Client: The target is a heavy metal-binding domain-containing protein from Pseudomonadota.

Target sequence: MNIITADTLPNNMRIKEIHGIIETTYPIEISKKGFIRGLVERNKNEHQEAYDNFVNSAKELGNGNTIYGVKISTAIGSFSNGTYLYITYYGTIATTEIIE

Starting minibinder, 82 residues: SEAVRGMSPKARALLAEAQAIAERLKKAAGEPPPVTIELEVDDDGDDEVVTQADFSTIRNAVLEVLPDIIPKSLTIFVKRRN

In silico complex, binder last:
């Protein structure tokens, strides 16, 4: 799976087909008692978990070999069972090929 | 909401479909598994694009419908029909 953050592909790639747009939202539990601690220090590992979920979710759809135009956002959500950091990945799934 | 007022007709239709799917999942599931919502948009009409803001609106509407127990993850895929 090729992951490209740019909105356009490298010059040695072309799009054969655009399959659609995927968004994944991955909750990270901060505290069941509502306390928020160490958000800055925790972001590295939590972003990796959200990234892996994004890529794996795209692979499970069974379409394409590339995700491009990748965007990332975060938000904090409060629910009856705890406080969560939501990490959202967004991108366009396509089939691309290398141009020689 | 005011975000909905900025959506295209195609994006609003996708919002309504996503809300209906989330309502069915809410009724069917006792526990919140990982949730995937797959939507489809026609590719042979005008080039209306579902924007990142549209996706945010749809995601928030889905999360408001699901039970208090948070799903392990939420995936929304808007597939282009070829």
């Amino acid at each position: 799976m090729n992951i490209i953050t740019a909105d356009t592909l490298p010059n040695n790639m072309r799009i054969k087909e655009i399959h659609g747009i995927i968004e994944t939202t991955y909750p990270i539990e901060i505290s069941k008692k509502g306390f928020i601690r160490g958000l800055v220090e925790r972001n590295k590992n939590e972003h990796q978990e959200a990234y892996d979920n994004f890529v794996n979710s795209a692979k499970e759809l069974g379409n394409g070999n590339t995700i491009y135009g990748v965007k990332i956002s975060t938000a904090i959500g409060s629910f009856s069972n705890g406080t969560y950091l939501y990490i959202t990945y967004y991108g366009t799934i396509a089939t691309t090929e290398i141009i020689e | 909401s005011e975000a909905v007022r900025g959506m295209s007709p195609k994006a609003r239709a996708l919002l309504a479909e996503a809300q209906a799917i989330a309502e069915r999942l809410k009724k069917a599931a006792g526990e919140p598994p990982p949730v995937t919502i797959e939507l489809e948009v026609d590719d042979d009409g005008d080039d209306e694009v579902v924007t990142q803001a549209d996706f945010s609106t749809i995601r928030n509407a889905v999360l408001e419908v699901l039970p208090d127990i948070i799903p392990k993850s939420l995936t929304i895929f808007v597939k282009r029909r070829n």

Where does the binder sit?

Consultant: Its second strand pairs through backbone hydrogen bonds with the target strand from H19 to T25, while its fourth helix lies against target I21, E23 and Y90. All structures and outcomes here are computed predictions, untested by experiment.

Client: True or false: in the first trial, the E38F/R59Y/I76M/F77M variant binds less tightly than the starting design.

Consultant: True, far less tightly by prediction, with no reliable placement on the target. Originally, binder R59 forms a salt bridge with target E23, and binder F77 nestles among target I22, L61 and I93. Disturbing either could be costly. The start remains the parent sequence, the best design so far.

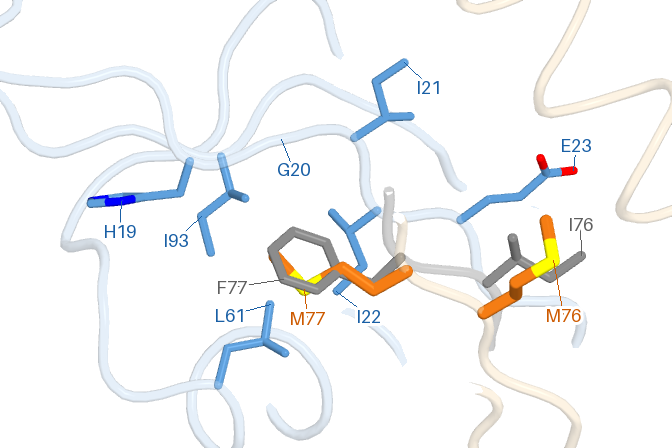
F77M and I76M near target I22, E23 and L61, with old side chains gray, new ones orange and target residues blue. In every panel, a dashed line is a polar contact in that particular model; the text goes by what most predictions agree on, which may be fewer bonds.

Client: After G45D/R80N, how well does this binder bind?

Consultant: Better, the predictions suggest, so both edits enter the parent sequence. On the pairing strand, binder N80 keeps arginine's backbone bond with target H19 and trades packing against target I18 for a hydrogen bond to its backbone, a job suited to a short amide. Binder position 45 makes no lasting contact, though its contribution cannot be excluded.

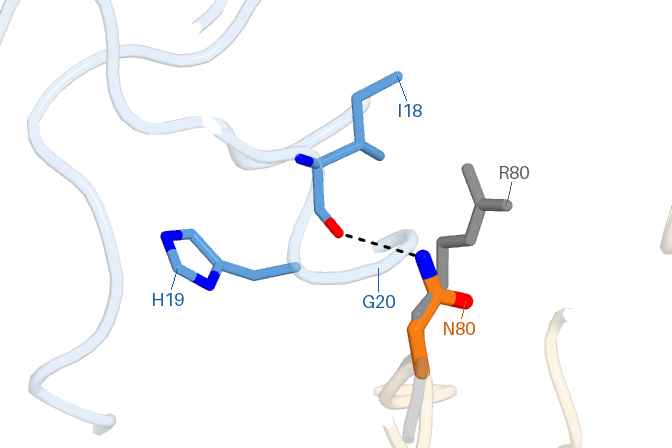
R80N beside target I18, H19 and G20.

Client: Does R59W/T75I improve binding?

Consultant: No, predicted binding is far worse, and the binder's position becomes uncertain. Tryptophan cannot reproduce the salt bridge to target E23, nor isoleucine the hydrogen bond to target S57, so lost polar pairing is a plausible cause.

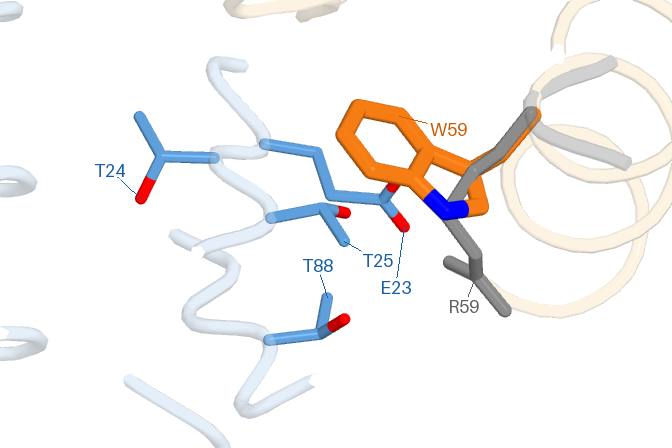
R59W overlaid on the parent's pose, near target E23, T25 and T88.

Client: True or false: L63N/D68E/F77Y binds less tightly than the parent sequence.

Consultant: True, it is predicted to be far weaker, with no dependable bound structure. In the parent sequence, binder L63 and D68 hardly engage the target. Tyrosine may put a hydroxyl into the greasy surroundings of binder F77, but that is inference.

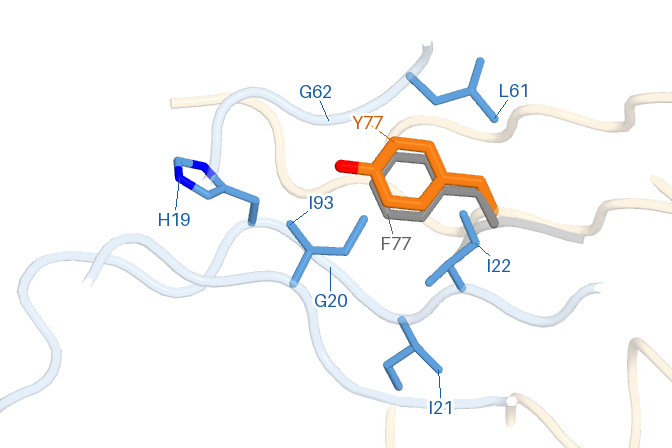
F77Y among target I22, L61 and I93.

Client: After K26R/S56A/N80R, how well does it bind?

Consultant: Less well, as modelled. Restoring arginine gives up the hydrogen bond to target I18's backbone, while binder positions 26 and 56 make little or no contact. Binder N82 gains a bond to target E17, apparently without compensating. Together with the second trial, this points toward asparagine at binder position 80.

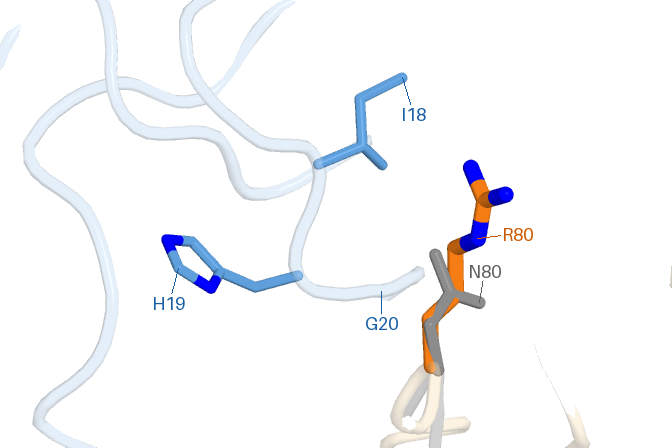
N80R beside target I18, H19 and G20.

Client: Does I70F/P71W/V78L improve binding?

Consultant: No, it is expected to bind far worse, and no trustworthy pose emerges. Binder I70 had rested against target P27, F79 and Y84, and binder V78 had paired with target I21. Larger side chains might crowd these spots, and losing proline might loosen the loop.

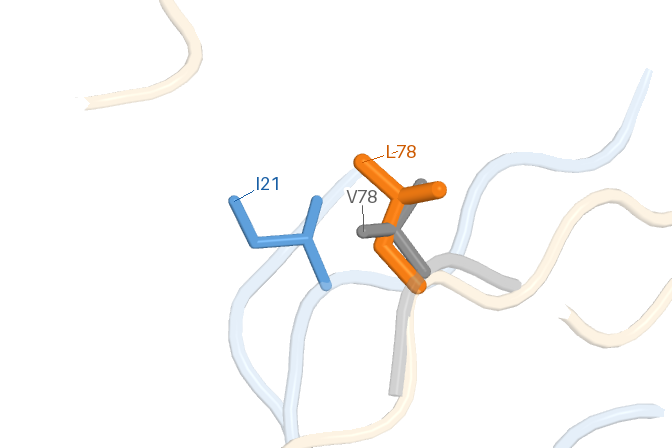
V78L beside target I21.

Client: True or false: D47L/F55M binds less tightly than the parent sequence.

Consultant: False; it is predicted to bind more tightly, and both edits carry forward. In the third helix, binder D47 had no stable contact, whereas leucine reaches target I18, G20 and I21, plausibly burying nonpolar surface. Binder M55 keeps phenylalanine's partners. Binder T36 and V50 also gain packing, although binder T75 loses its bond to target S57.

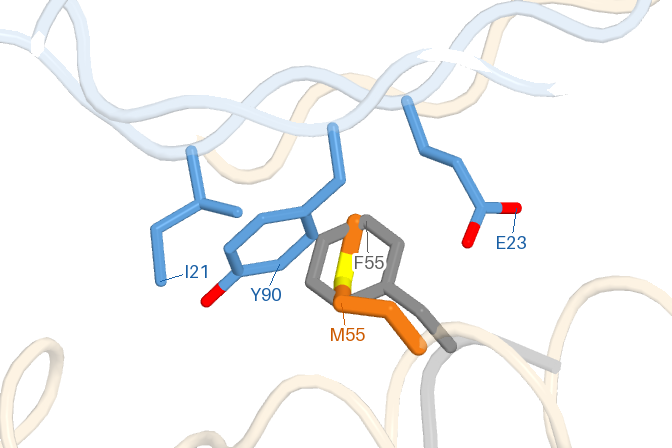
F55M against target I21, E23 and Y90.

Client: After K72F/T75S/I76K, how well does it bind?

Consultant: Far less well by prediction, with no settled pose. Serine lacks the methyl group that may help binder T75 fit against target I22 and T24. Both strand edits also remove beta-branched residues, which generally favor an extended backbone.

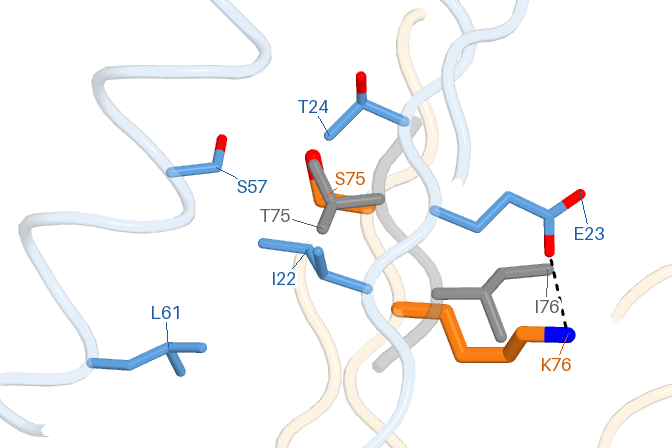
T75S and I76K near target I22, E23 and T24.

Client: Does F77R/N82A improve binding?

Consultant: No, computed binding is far worse. Arginine gains a salt bridge with target E60 and a bond to target S57's backbone, but abandons target G20, I21 and I93. Polar links seem a poor exchange for the ring's packing. Binder N82 had only grazed target E17.

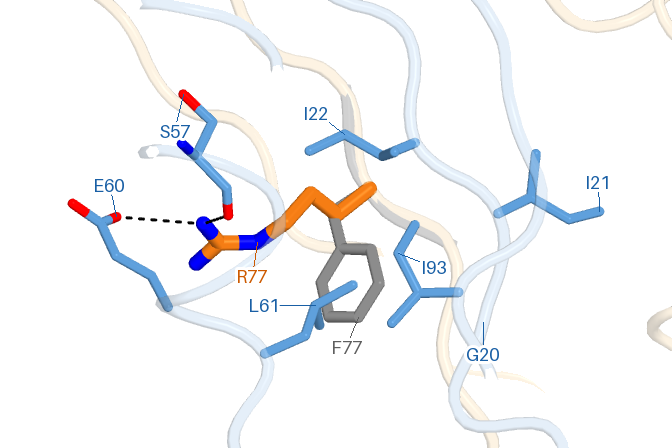
F77R among target S57, E60, L61 and I93.

Client: True or false: M55F/P67K/I70P binds less tightly than the parent sequence.

Consultant: False; modelled binding is tighter, and this becomes the parent sequence. Binder F55 covers target I21, E23 and Y90, as methionine did. In the binder's loop, K67 newly reaches target F79, while P70 retains only target Y84. Binder L63 also meets target Y86. Moving the proline may reshape the loop helpfully, but no edit is isolated.

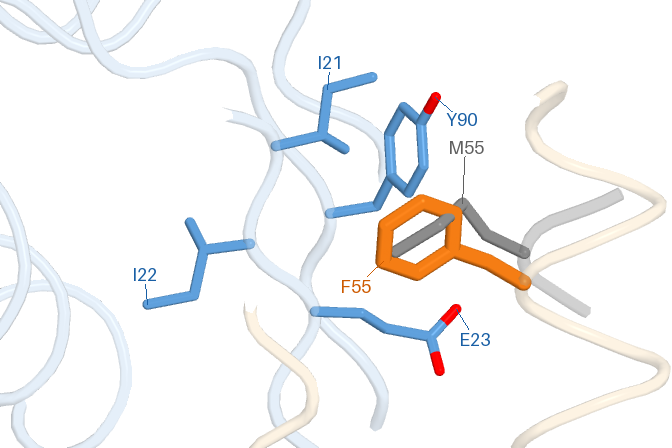
M55F against target I21, E23 and Y90.

Client: After D44S/R59S, how well does it bind?

Consultant: Less well, the predictions say. Binder S59 hydrogen-bonds to target E23 but lacks arginine's charge and its reach to target T25, which probably matters. Binder position 44 also loses a glancing contact with target I18.

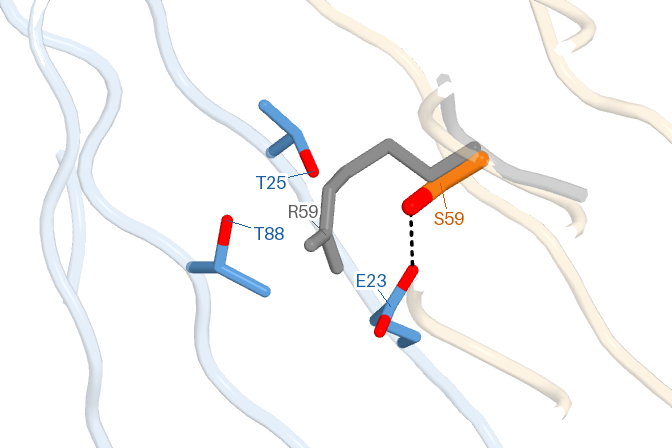
R59S near target E23, T25 and T88.

Client: Does Q52R/K72N/L74W/F77L improve binding?

Consultant: No, it is predicted to be far worse. Binder R52 keeps glutamine's partners, N72 stays peripheral, and W74 adds packing against target T25 and Y86. However, binder L77 loses target G20, I21 and I93, suggesting that hydrophobicity alone cannot replace the ring.

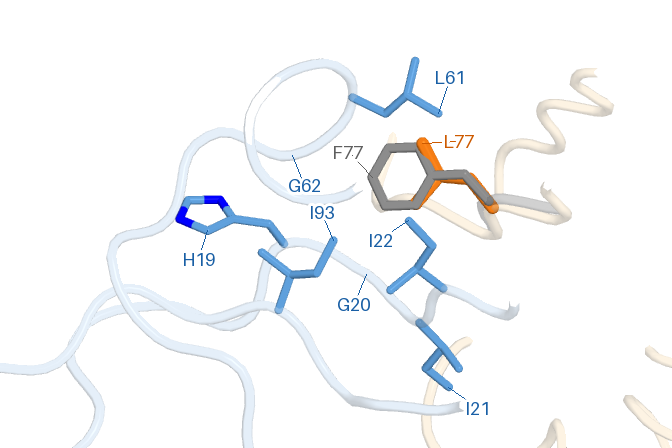
F77L among target G20, I22, L61 and I93.

Client: True or false: F55I/P70Y/F77I binds less tightly than the parent sequence.

Consultant: True, as predicted here. Binder positions 55 and 70 keep their partners, but binder I77 reaches only target I22 and L61. Binder T36 and E38 also lose target L61, so a smaller side chain may loosen the neighboring packing.

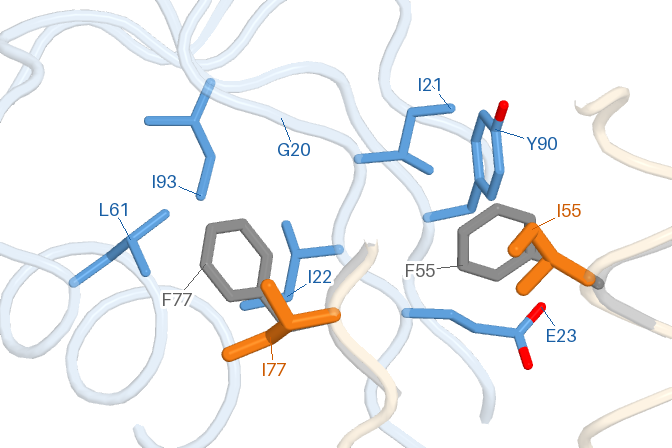
F77I and F55I near target I21, L61 and Y90.

Client: After P34H/V49A/N60D/K79R, how well does it bind?

Consultant: Better by prediction, and all four edits join the parent sequence. Binder R79 just brushes target H19 and G20, as lysine did, and the other three make no persistent contact. Binder N80 even loses its hold on target H19. The contacts do not explain this gain.

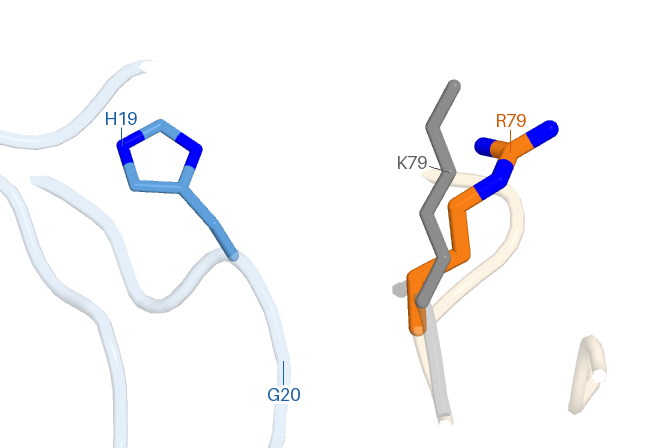
K79R beside target H19 and G20.

Client: Does L63N/L74M/T75E improve binding?

Consultant: No, expected binding is far worse. Binder L63 had lain against target F79 and Y86, and polar asparagine loses both. Binder M74 keeps its backbone pairing, while binder E75 trades target I22 for a bond to target S57. Lost nonpolar packing is a likely cause.

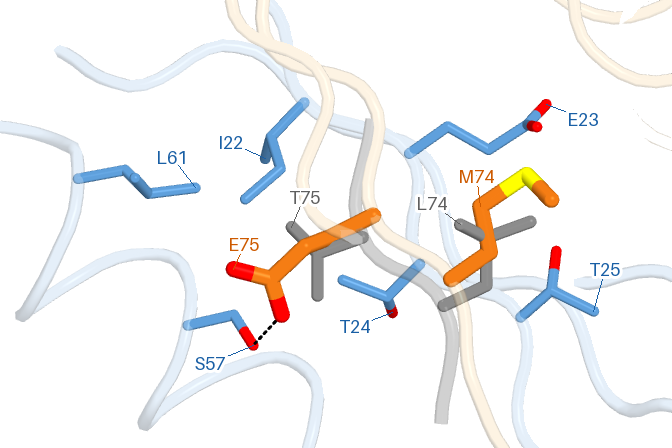
T75E and L74M near target I22, T25 and S57.

Client: True or false: F55L/D68T/V78S binds less tightly than the parent sequence.

Consultant: True, computed binding weakens. Binder L55 keeps its predecessor's contacts, T68 bonds to target S80, and binder S78 still pairs with target I21. Yet binder L47 loses target G20 and I21. Several new hydrogen bonds apparently fail to offset lost packing.

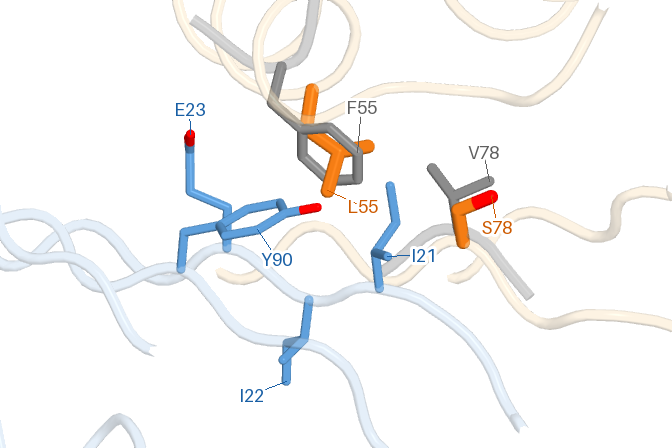
F55L and V78S near target I21, E23 and Y90.

Client: After F77V/V78I, how well does it bind?

Consultant: Less well, as modelled. Binder I78 preserves the backbone bond to target I21, but binder V77 falls short of target G20, I21 and I93, again suggesting an underfilled site.

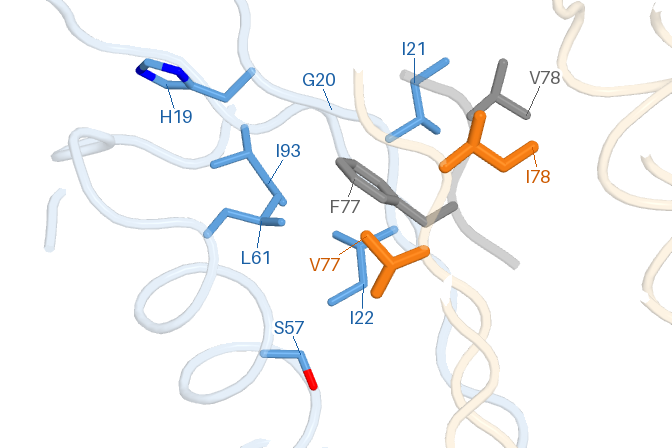
F77V and V78I near target I21, I22 and L61.

Client: Which design is best overall?

Consultant: The one from the fourteenth trial, predicted to bind far better than the start. It carries P34H/G45D/D47L/V49A/N60D/P67K/I70P/K79R/R80N.

Its sequence: SEAVRGMSPKARALLAEAQAIAERLKKAAGEPPHVTIELEVDDDDDLEAVTQADFSTIRDAVLEVLKDIPPKSLTIFVRNRN

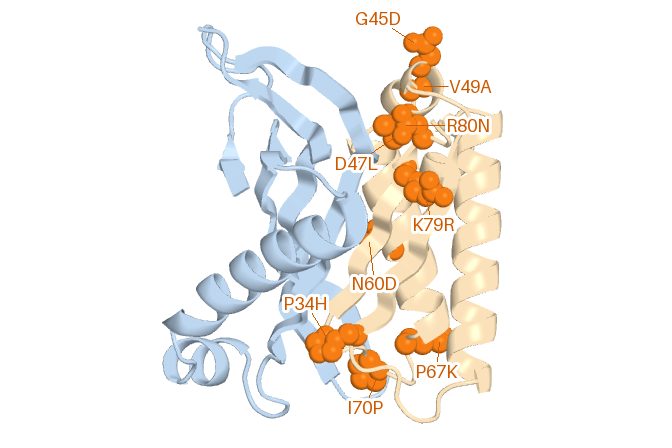
The final complex, with the target pale blue, the binder pale orange and side chains that differ from the start as orange spheres.

Client: What does this target want from a binder?

Consultant: The predictions favor a strand whose positions 74, 76 and 78 pair with target T25, E23 and I21. Along that binder strand, they favor threonine at 75, asparagine at 80 and especially phenylalanine at 77, spanning target G20, I21, I22, L61 and I93.

On the binder's helices, they favor arginine at 59 opposite target E23, leucine at 47 and phenylalanine or methionine at 55 over target I21, and leucine at 63 against target F79 and Y86. Binder Q52 and the loop from K67 to P71 extend the interface.

They disfavor smaller or more polar replacements for binder F77, removing binder R59's charge, and trading nonpolar packing for extra hydrogen bonds. Because every trial combines edits, each preference remains an inference.